Target, a glyoxalase from the Terrabacteria group: MPSDHTEPVSAVPEHLHTVTPRLVVRDGGAAIAFYRDAFGAVEIGERFTGPSGELIHAEVRIGDSVVMLTDEPADGAPAGSPESLDGAVSAIMATYWEAVDLAWERAVAAGAEVVYPLADQFYGERGGRLRDPFGQQWMLSQRVEDVSPEEMNLRAARFFSSPT

Starting nanobody, numbered sequentially along the chain: QVQLQESGGGLVQPGGSLRLSCSASGSNFSLYTMGWYRQALGKQRELVANIGFNGRAYYIDSVKGRFTISRDNAKNMVYLQMNSLKPEDTAVYFCNALFPGFFGWGPPYDYWGQGTQVTVSS

Predicted structure:
Amino acid sequence: MPSDHTEPVSAVPEHLHTVTPRLVVRDGGAAIAFYRDAFGAVEIGERFTGPSGELIHAEVRIGDSVVMLTDEPADGAPAGSPESLDGAVSAIMATYWEAVDLAWERAVAAGAEVVYPLADQFYGERGGRLRDPFGQQWMLSQRVEDVSPEEMNLRAARFFSSPT
Amino acid sequence: QVQLQESGGGLVQPGGSLRLSCSASGSNFSLYTMGWYRQALGKQRELVANIGFNGRAYYIDSVKGRFTISRDNAKNMVYLQMNSLKPEDTAVYFCNALFPGFFGWGPPYDYWGQGTQVTVSS
Repeated sequence: MPSDHTEPVSAVPEHLHTVTPRLVVRDGGAAIAFYRDAFGAVEIGERFTGPSGELIHAEVRIGDSVVMLTDEPADGAPAGSPESLDGAVSAIMATYWEAVDLAWERAVAAGAEVVYPLADQFYGERGGRLRDPFGQQWMLSQRVEDVSPEEMNLRAARFFSSPT
Repeated sequence: QVQLQESGGGLVQPGGSLRLSCSASGSNFSLYTMGWYRQALGKQRELVANIGFNGRAYYIDSVKGRFTISRDNAKNMVYLQMNSLKPEDTAVYFCNALFPGFFGWGPPYDYWGQGTQVTVSS
């Protein structure tokens, strides 16, 4: 390779940030298609596929953010898909939209399952929770109220005083 | 524990109107997302409308412009005004109270009423 590898390169790729989620699924091609339909995702660059057609790496842009995708290997994956984890996830993709009602309707029409429905929440967001066909979970939100720290504490105290 | 009681169902001609009411027991009513669901014969229960903390509503497309959900937090009441009724609106309508997640934290508990029949018949 040319000596340019001794030259400074941007340590953080220009299209990424310090943190980028990398989602593990069983069918990355189907996931990309779903995210295009549900969230307006745009594929960035080339997919890298393995010898059996498995998706090793792909990137999609949703709004201003990049999500990476990889297929769970057939054997010995250190990170599992939700399907391999009996539907469990350890992270939820929190997303913020200029018009959350439109984003919500699009995602549900594309096939996302409602975990809890879209509504104004006491903490100043209009939001809801969806599960995609691959088991990943998504909060769709729009900030609709600037709640002061004092007001938030009062609301949280009511919330934690029990729904009984 | 939240207990919900619906009223206002009945038989109506197409183009007619009904107003469903739901009374809720318990404190902290204003924190709950209140909703109306319906279940037609042989179909899964579906959300019709909900109303959240700040009183902003959500409606499914088939009822937008015809149905209005509202809440009265002082009286612990939720209402569904149903105008321009169509035969496809025929269903059992259920009041629902959803315990809110604090950014999704905590169990998503649903409390349900007994249901009230709405029949739109020509």

None of these binders has been made or tested, and every structure and outcome is a computed prediction.

## Mutant 1

Problem: The binder's F103, in CDR3, rests against target Y123 and M139 and hydrogen-bonds to Y123 through its backbone. What does F103→G do?

Solution: The mutant ranks lower than the starting design, which remains the template, the best design so far. The backbone bond survives, but the ring's contacts vanish, suggesting that the side chain matters too.

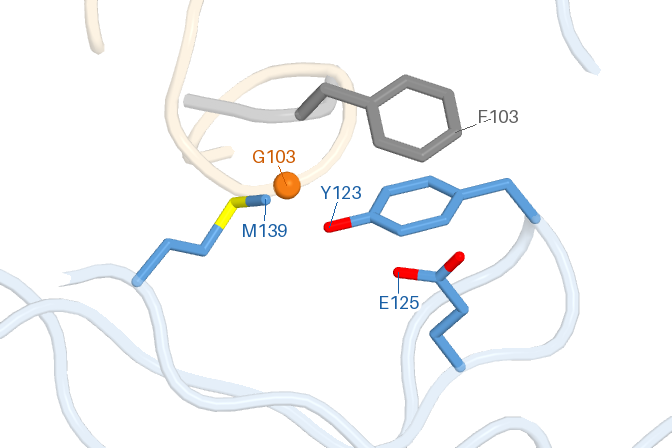
F103→G near target Y123, E125 and M139, with the old side chain gray, the new one orange and target residues blue. In every panel, a dashed line is a polar contact in that particular model; only those that persist from model to model count as bonds in the text.

## Mutant 2

Problem: In CDR3, F99 lies against target F159. How does F99→E fare?

Solution: It comes out ahead in the prediction and becomes the template. E99 still touches F159, and the backbones of binder E99 and G101 gain hydrogen bonds to target Y116. With no new salt bridge, the benefit may come from how the loop settles.

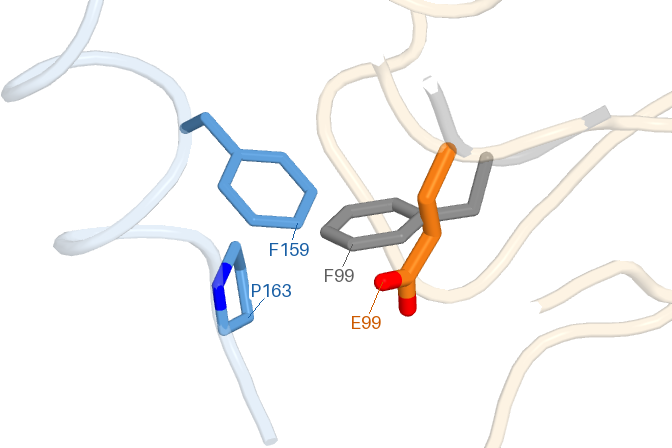
F99→E beside target F159 and P163.

## Mutant 3

Problem: CDR2's F53 sits against target D120, Q121 and F122. What happens when F53→Y adds a hydroxyl?

Solution: The modelled interaction gets much weaker, and the template stays. Y53 hydrogen-bonds to target E145 and R155, but binder L31 loses target F122 and binder R56 loses target R126. In this setting, the new bonds may come at the neighbors' expense.

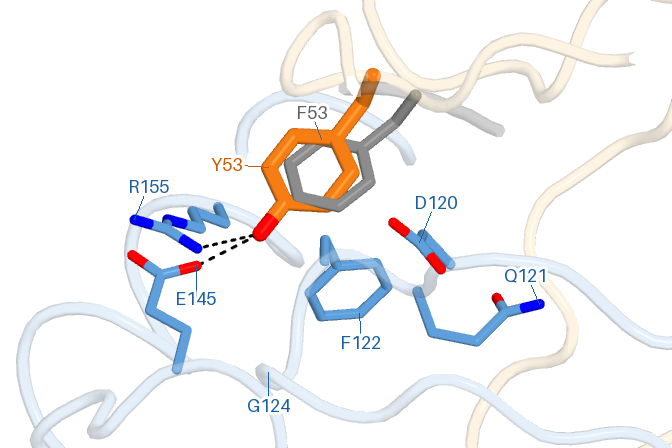
F53→Y among target D120, Q121, F122, E145 and R155.

## Mutant 4

Problem: Next to F53, binder N54 hydrogen-bonds to target D120, while P108 in CDR3 touches target Y116. What do F53→Y, N54→T and P108→V do together?

Solution: This mutant ranks higher, and all three changes enter the template. Y53 forms a backbone-to-backbone bond with target D120 and lies against Q121, F122 and R155. T54 and V108 keep their predecessors' contacts. Tyrosine's effect apparently depends on its surroundings, and no single change can take the credit.

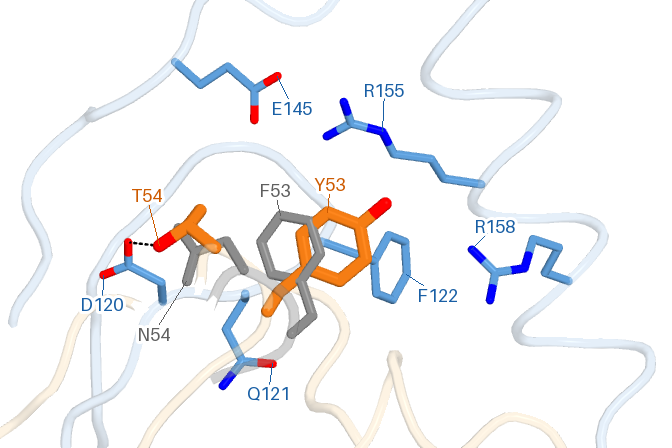
F53→Y and N54→T near target D120, Q121, F122 and R155.

## Mutant 5

Problem: N28, in CDR1, hydrogen-bonds to target S162. What is the effect of N28→P?

Solution: The ranking is about the same, so the template keeps N28. Proline touches S162 without the hydrogen bond, which therefore seems to contribute little.

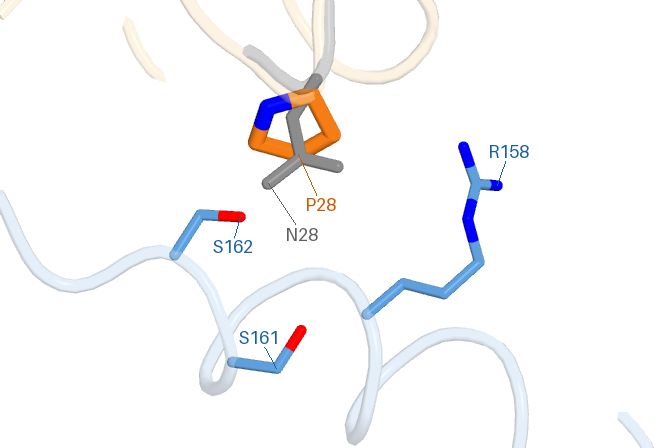
N28→P beside target R158, S161 and S162.

## Mutant 6

Problem: The binder's V108 leans on target Y116. How does the longer side chain of V108→M fare?

Solution: The modelled interaction gets stronger, and M108 joins the template. It still meets Y116, and binder F103 gains contact with target E125, although binder L98, E99 and G101 lose their links to Y116. Flexible methionine may fit the ring better, but the contacts do not clearly explain the gain.

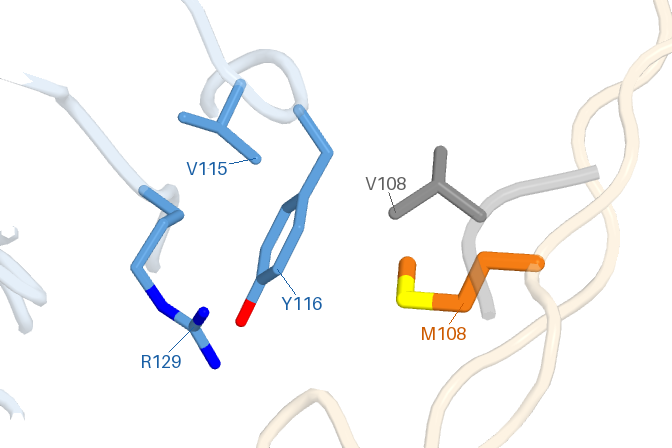
V108→M near target V115, Y116 and R129.

## Mutant 7

Problem: Binder F103 now lies against target Y123 and E125, with its backbone bonded to Y123. What follows from F103→D?

Solution: The mutant falls far behind in the prediction and is dropped. D103 forms a salt bridge with target R129 and touches M139, but loses Y123, while binder F102 and W105 lose target F159. The charge pair seems a poor trade for aromatic packing.

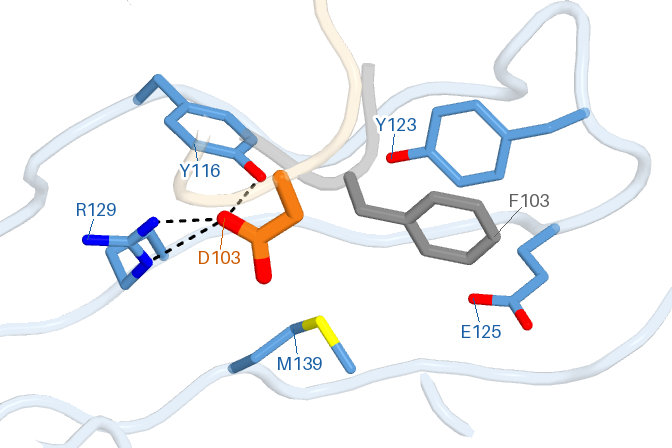
F103→D among target Y123, E125, R129 and M139.

## Mutant 8

Problem: In CDR2, Y53 and T54 bond to target D120, and R56 forms a salt bridge with target D101 while touching D120 and the like-charged R126. What about Y53→W, T54→Q and R56→L together?

Solution: They rank far lower, and none is kept. The binder shifts position: W53 holds only target D120, Q54 grazes V144, and L56 touches R126 with no salt bridge. Added bulk and lost charge could both contribute.

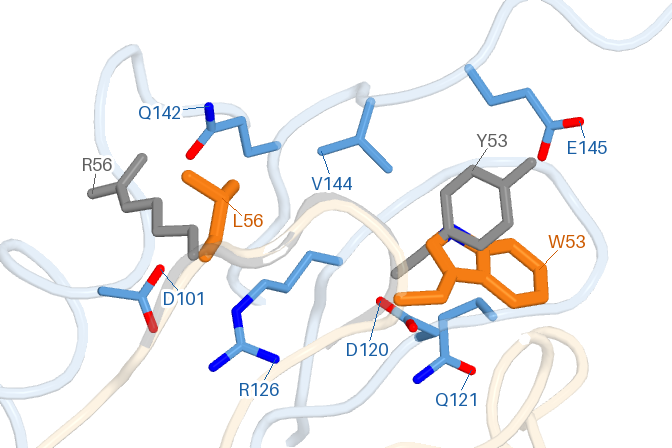
Y53→W and R56→L near target D101, D120 and R126, with the old binder laid onto the new pose.

## Mutant 9

Problem: What does R56→L do alone, replacing the binder arginine that pairs with target D101?

Solution: The modelled interaction is much weaker, so R56 stays. The binder cannot be placed reliably, leaving its new contacts unknown. Arginine's reach and charge probably suit the acidic D101 and D120, despite the nearby R126.

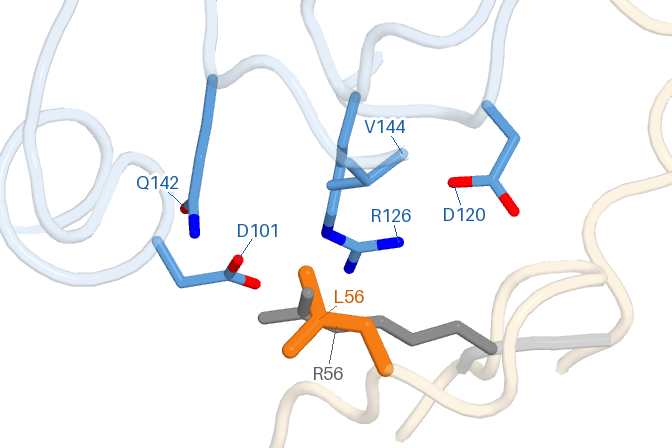
R56→L near target D101, D120 and R126.

## Mutant 10

Problem: Binder T54 hydrogen-bonds to target D120. In CDR3, L98 rests on target P117, and G104 brushes Y116, Y123 and R129. How do T54→N, L98→A and G104→A fare?

Solution: The mutant ranks far below the template, which is unchanged. N54 touches D120 without the hydrogen bond, and neither alanine keeps a stable target contact. Lost packing or a stiffer loop might contribute, but the changes cannot be separated.

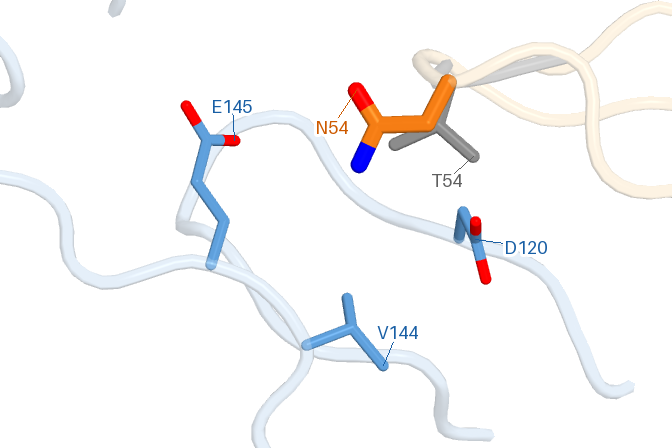
T54→N beside target D120, V144 and E145.

## Mutant 11

Problem: G52, in CDR2, makes only light contact with target A119 and D120. What does G52→D bring?

Solution: It comes out far behind in the prediction, and glycine is retained. No dependable binding position emerges. There may be little room for a side chain here, particularly an acidic one beside target D120.

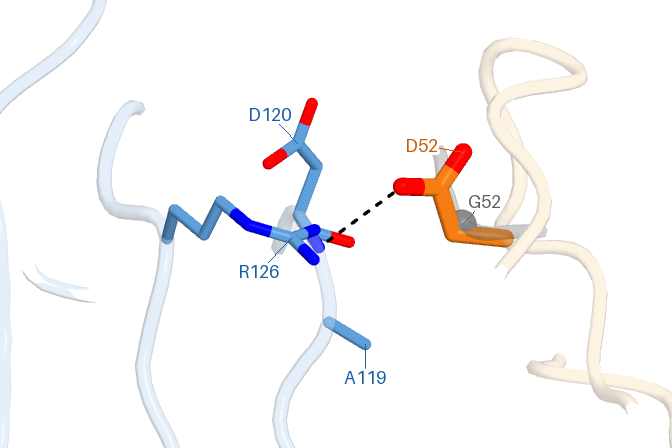
G52→D near target A119, D120 and R126.

## Mutant 12

Problem: Binder G52 skims target A119 and D120, Y58 in CDR2 lies against W104 and L118, and L98 rests on P117. What results from G52→S, Y58→G and L98→Y?

Solution: The mutant ranks much lower and is set aside, with its placement on the target uncertain. Crowding at binder position 52 would fit the aspartate result, but removing one ring and adding another could matter as much.

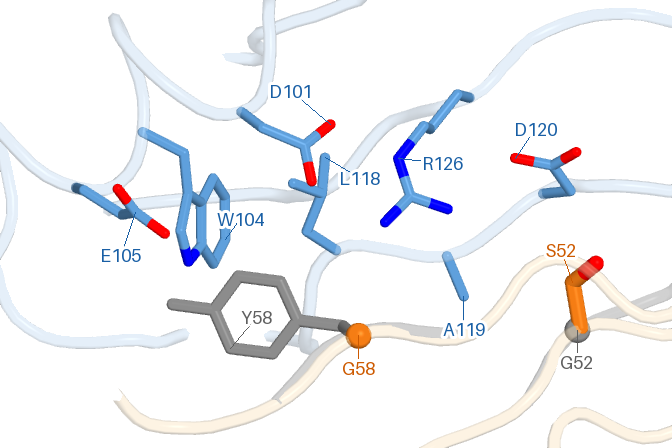
Y58→G and G52→S near target W104, L118, A119 and D120, with the mutant laid onto the earlier design's pose.

## Mutant 13

Problem: S30 in CDR1 hydrogen-bonds to target R158, Y58 touches target W104 and L118, and P100 in CDR3 nestles against target F122 and F159. How do S30→D, Y58→K and P100→W compare?

Solution: The modelled interaction weakens, and the template stands. D30 forms a salt bridge with target R158, and K58 with target E105, which binder K64 gives up. W100 meets target Y116 instead of the two phenylalanines, and contact with target W104 is lost. The new charge pairs apparently fail to offset the lost packing.

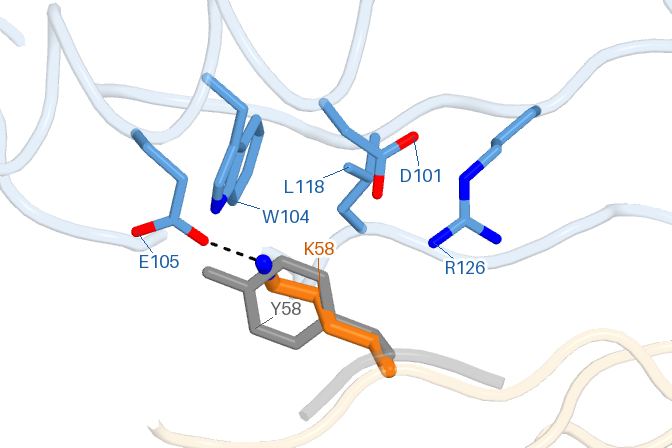
Y58→K among target W104, E105, L118 and R126.

## Mutant 14

Problem: With the ring of binder F103 against target Y123 and E125, what does F103→T do?

Solution: It ranks far lower, so phenylalanine remains. T103 keeps the backbone bond to Y123 but none of the packing. Together with glycine and aspartate, this suggests that the site favors a large, probably aromatic side chain.

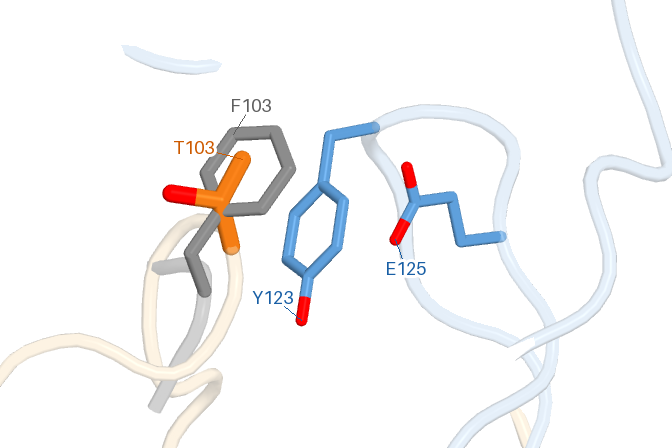
F103→T beside target Y123 and E125.

## Mutant 15

Problem: A57, in CDR2, hydrogen-bonds through its backbone to target R126. What happens with A57→Q?

Solution: The prediction puts it far behind, and A57 is kept. Q57 only grazes R126, and the salt bridge between framework residue K64 and target E105 disappears. The longer side chain may disturb how this stretch of backbone lies.

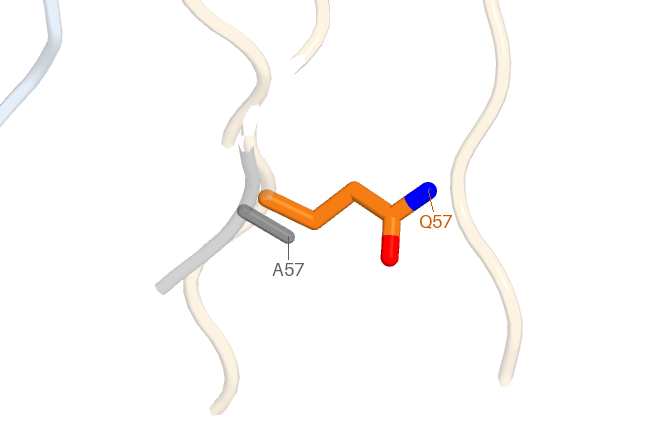
Close-up of A57→Q, with no target residue near enough to be drawn.

## Mutant 16

Problem: The binder's Y58 covers target W104 and L118. How does Y58→V fare?

Solution: The mutant ranks lower, leaving the template as it is. V58 makes only faint contact with target L118 and R126, and binder F103 loses its bond to target Y123. Valine is hydrophobic but probably too short to reach W104.

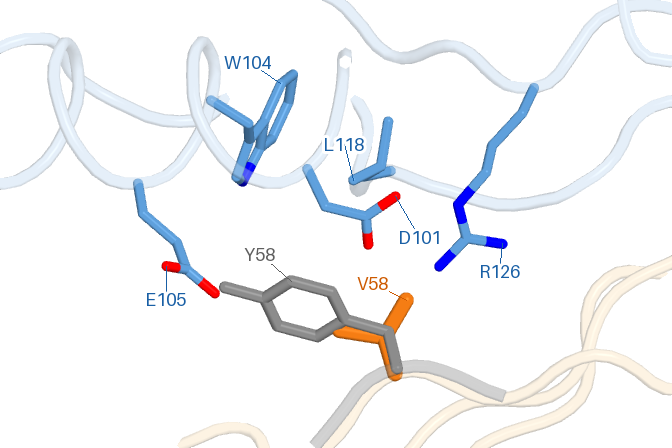
Y58→V near target W104, L118 and R126.

## What the target wants

The best design is mutant 6, carrying F53→Y, N54→T, F99→E and P108→M. It ranks far above the start, with a confidently predicted interface.

Its sequence: QVQLQESGGGLVQPGGSLRLSCSASGSNFSLYTMGWYRQALGKQRELVANIGYTGRAYYIDSVKGRFTISRDNAKNMVYLQMNSLKPEDTAVYFCNALEPGFFGWGPMYDYWGQGTQVTVSS

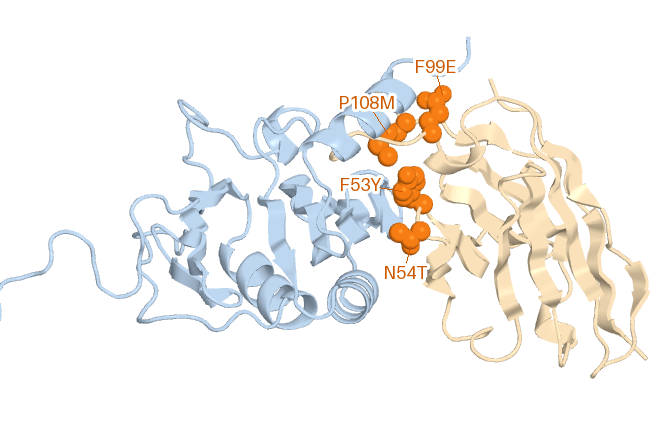
The final complex, with the target pale blue, the binder pale orange and side chains that differ from the start as orange spheres.

In CDR3, the predictions favor hydrophobic cover for the target's aromatic residues. Binder P100, F102 and W105 gather around target F159, F103 lies on Y123, and methionine is preferred to valine at 108, against Y116. Glutamate is favored over phenylalanine at binder position 99, though it keeps no steady target contact in the final model.

In CDR2, they favor glycine at 52, arginine at 56 for target D101, a small alanine at 57 with its backbone bonded to target R126, and an aromatic ring at 58 over target W104 and L118. Binder Y53 and T54 both bond to target D120, but tyrosine comes out ahead only alongside the changes at 54 and 108. In CDR1, S30 and L31 meet target R158, while position 28 tolerates proline.

The predictions argue against shrinking F103 or Y58, enlarging G52 or A57, removing the charge of R56, and trading established packing for new salt bridges.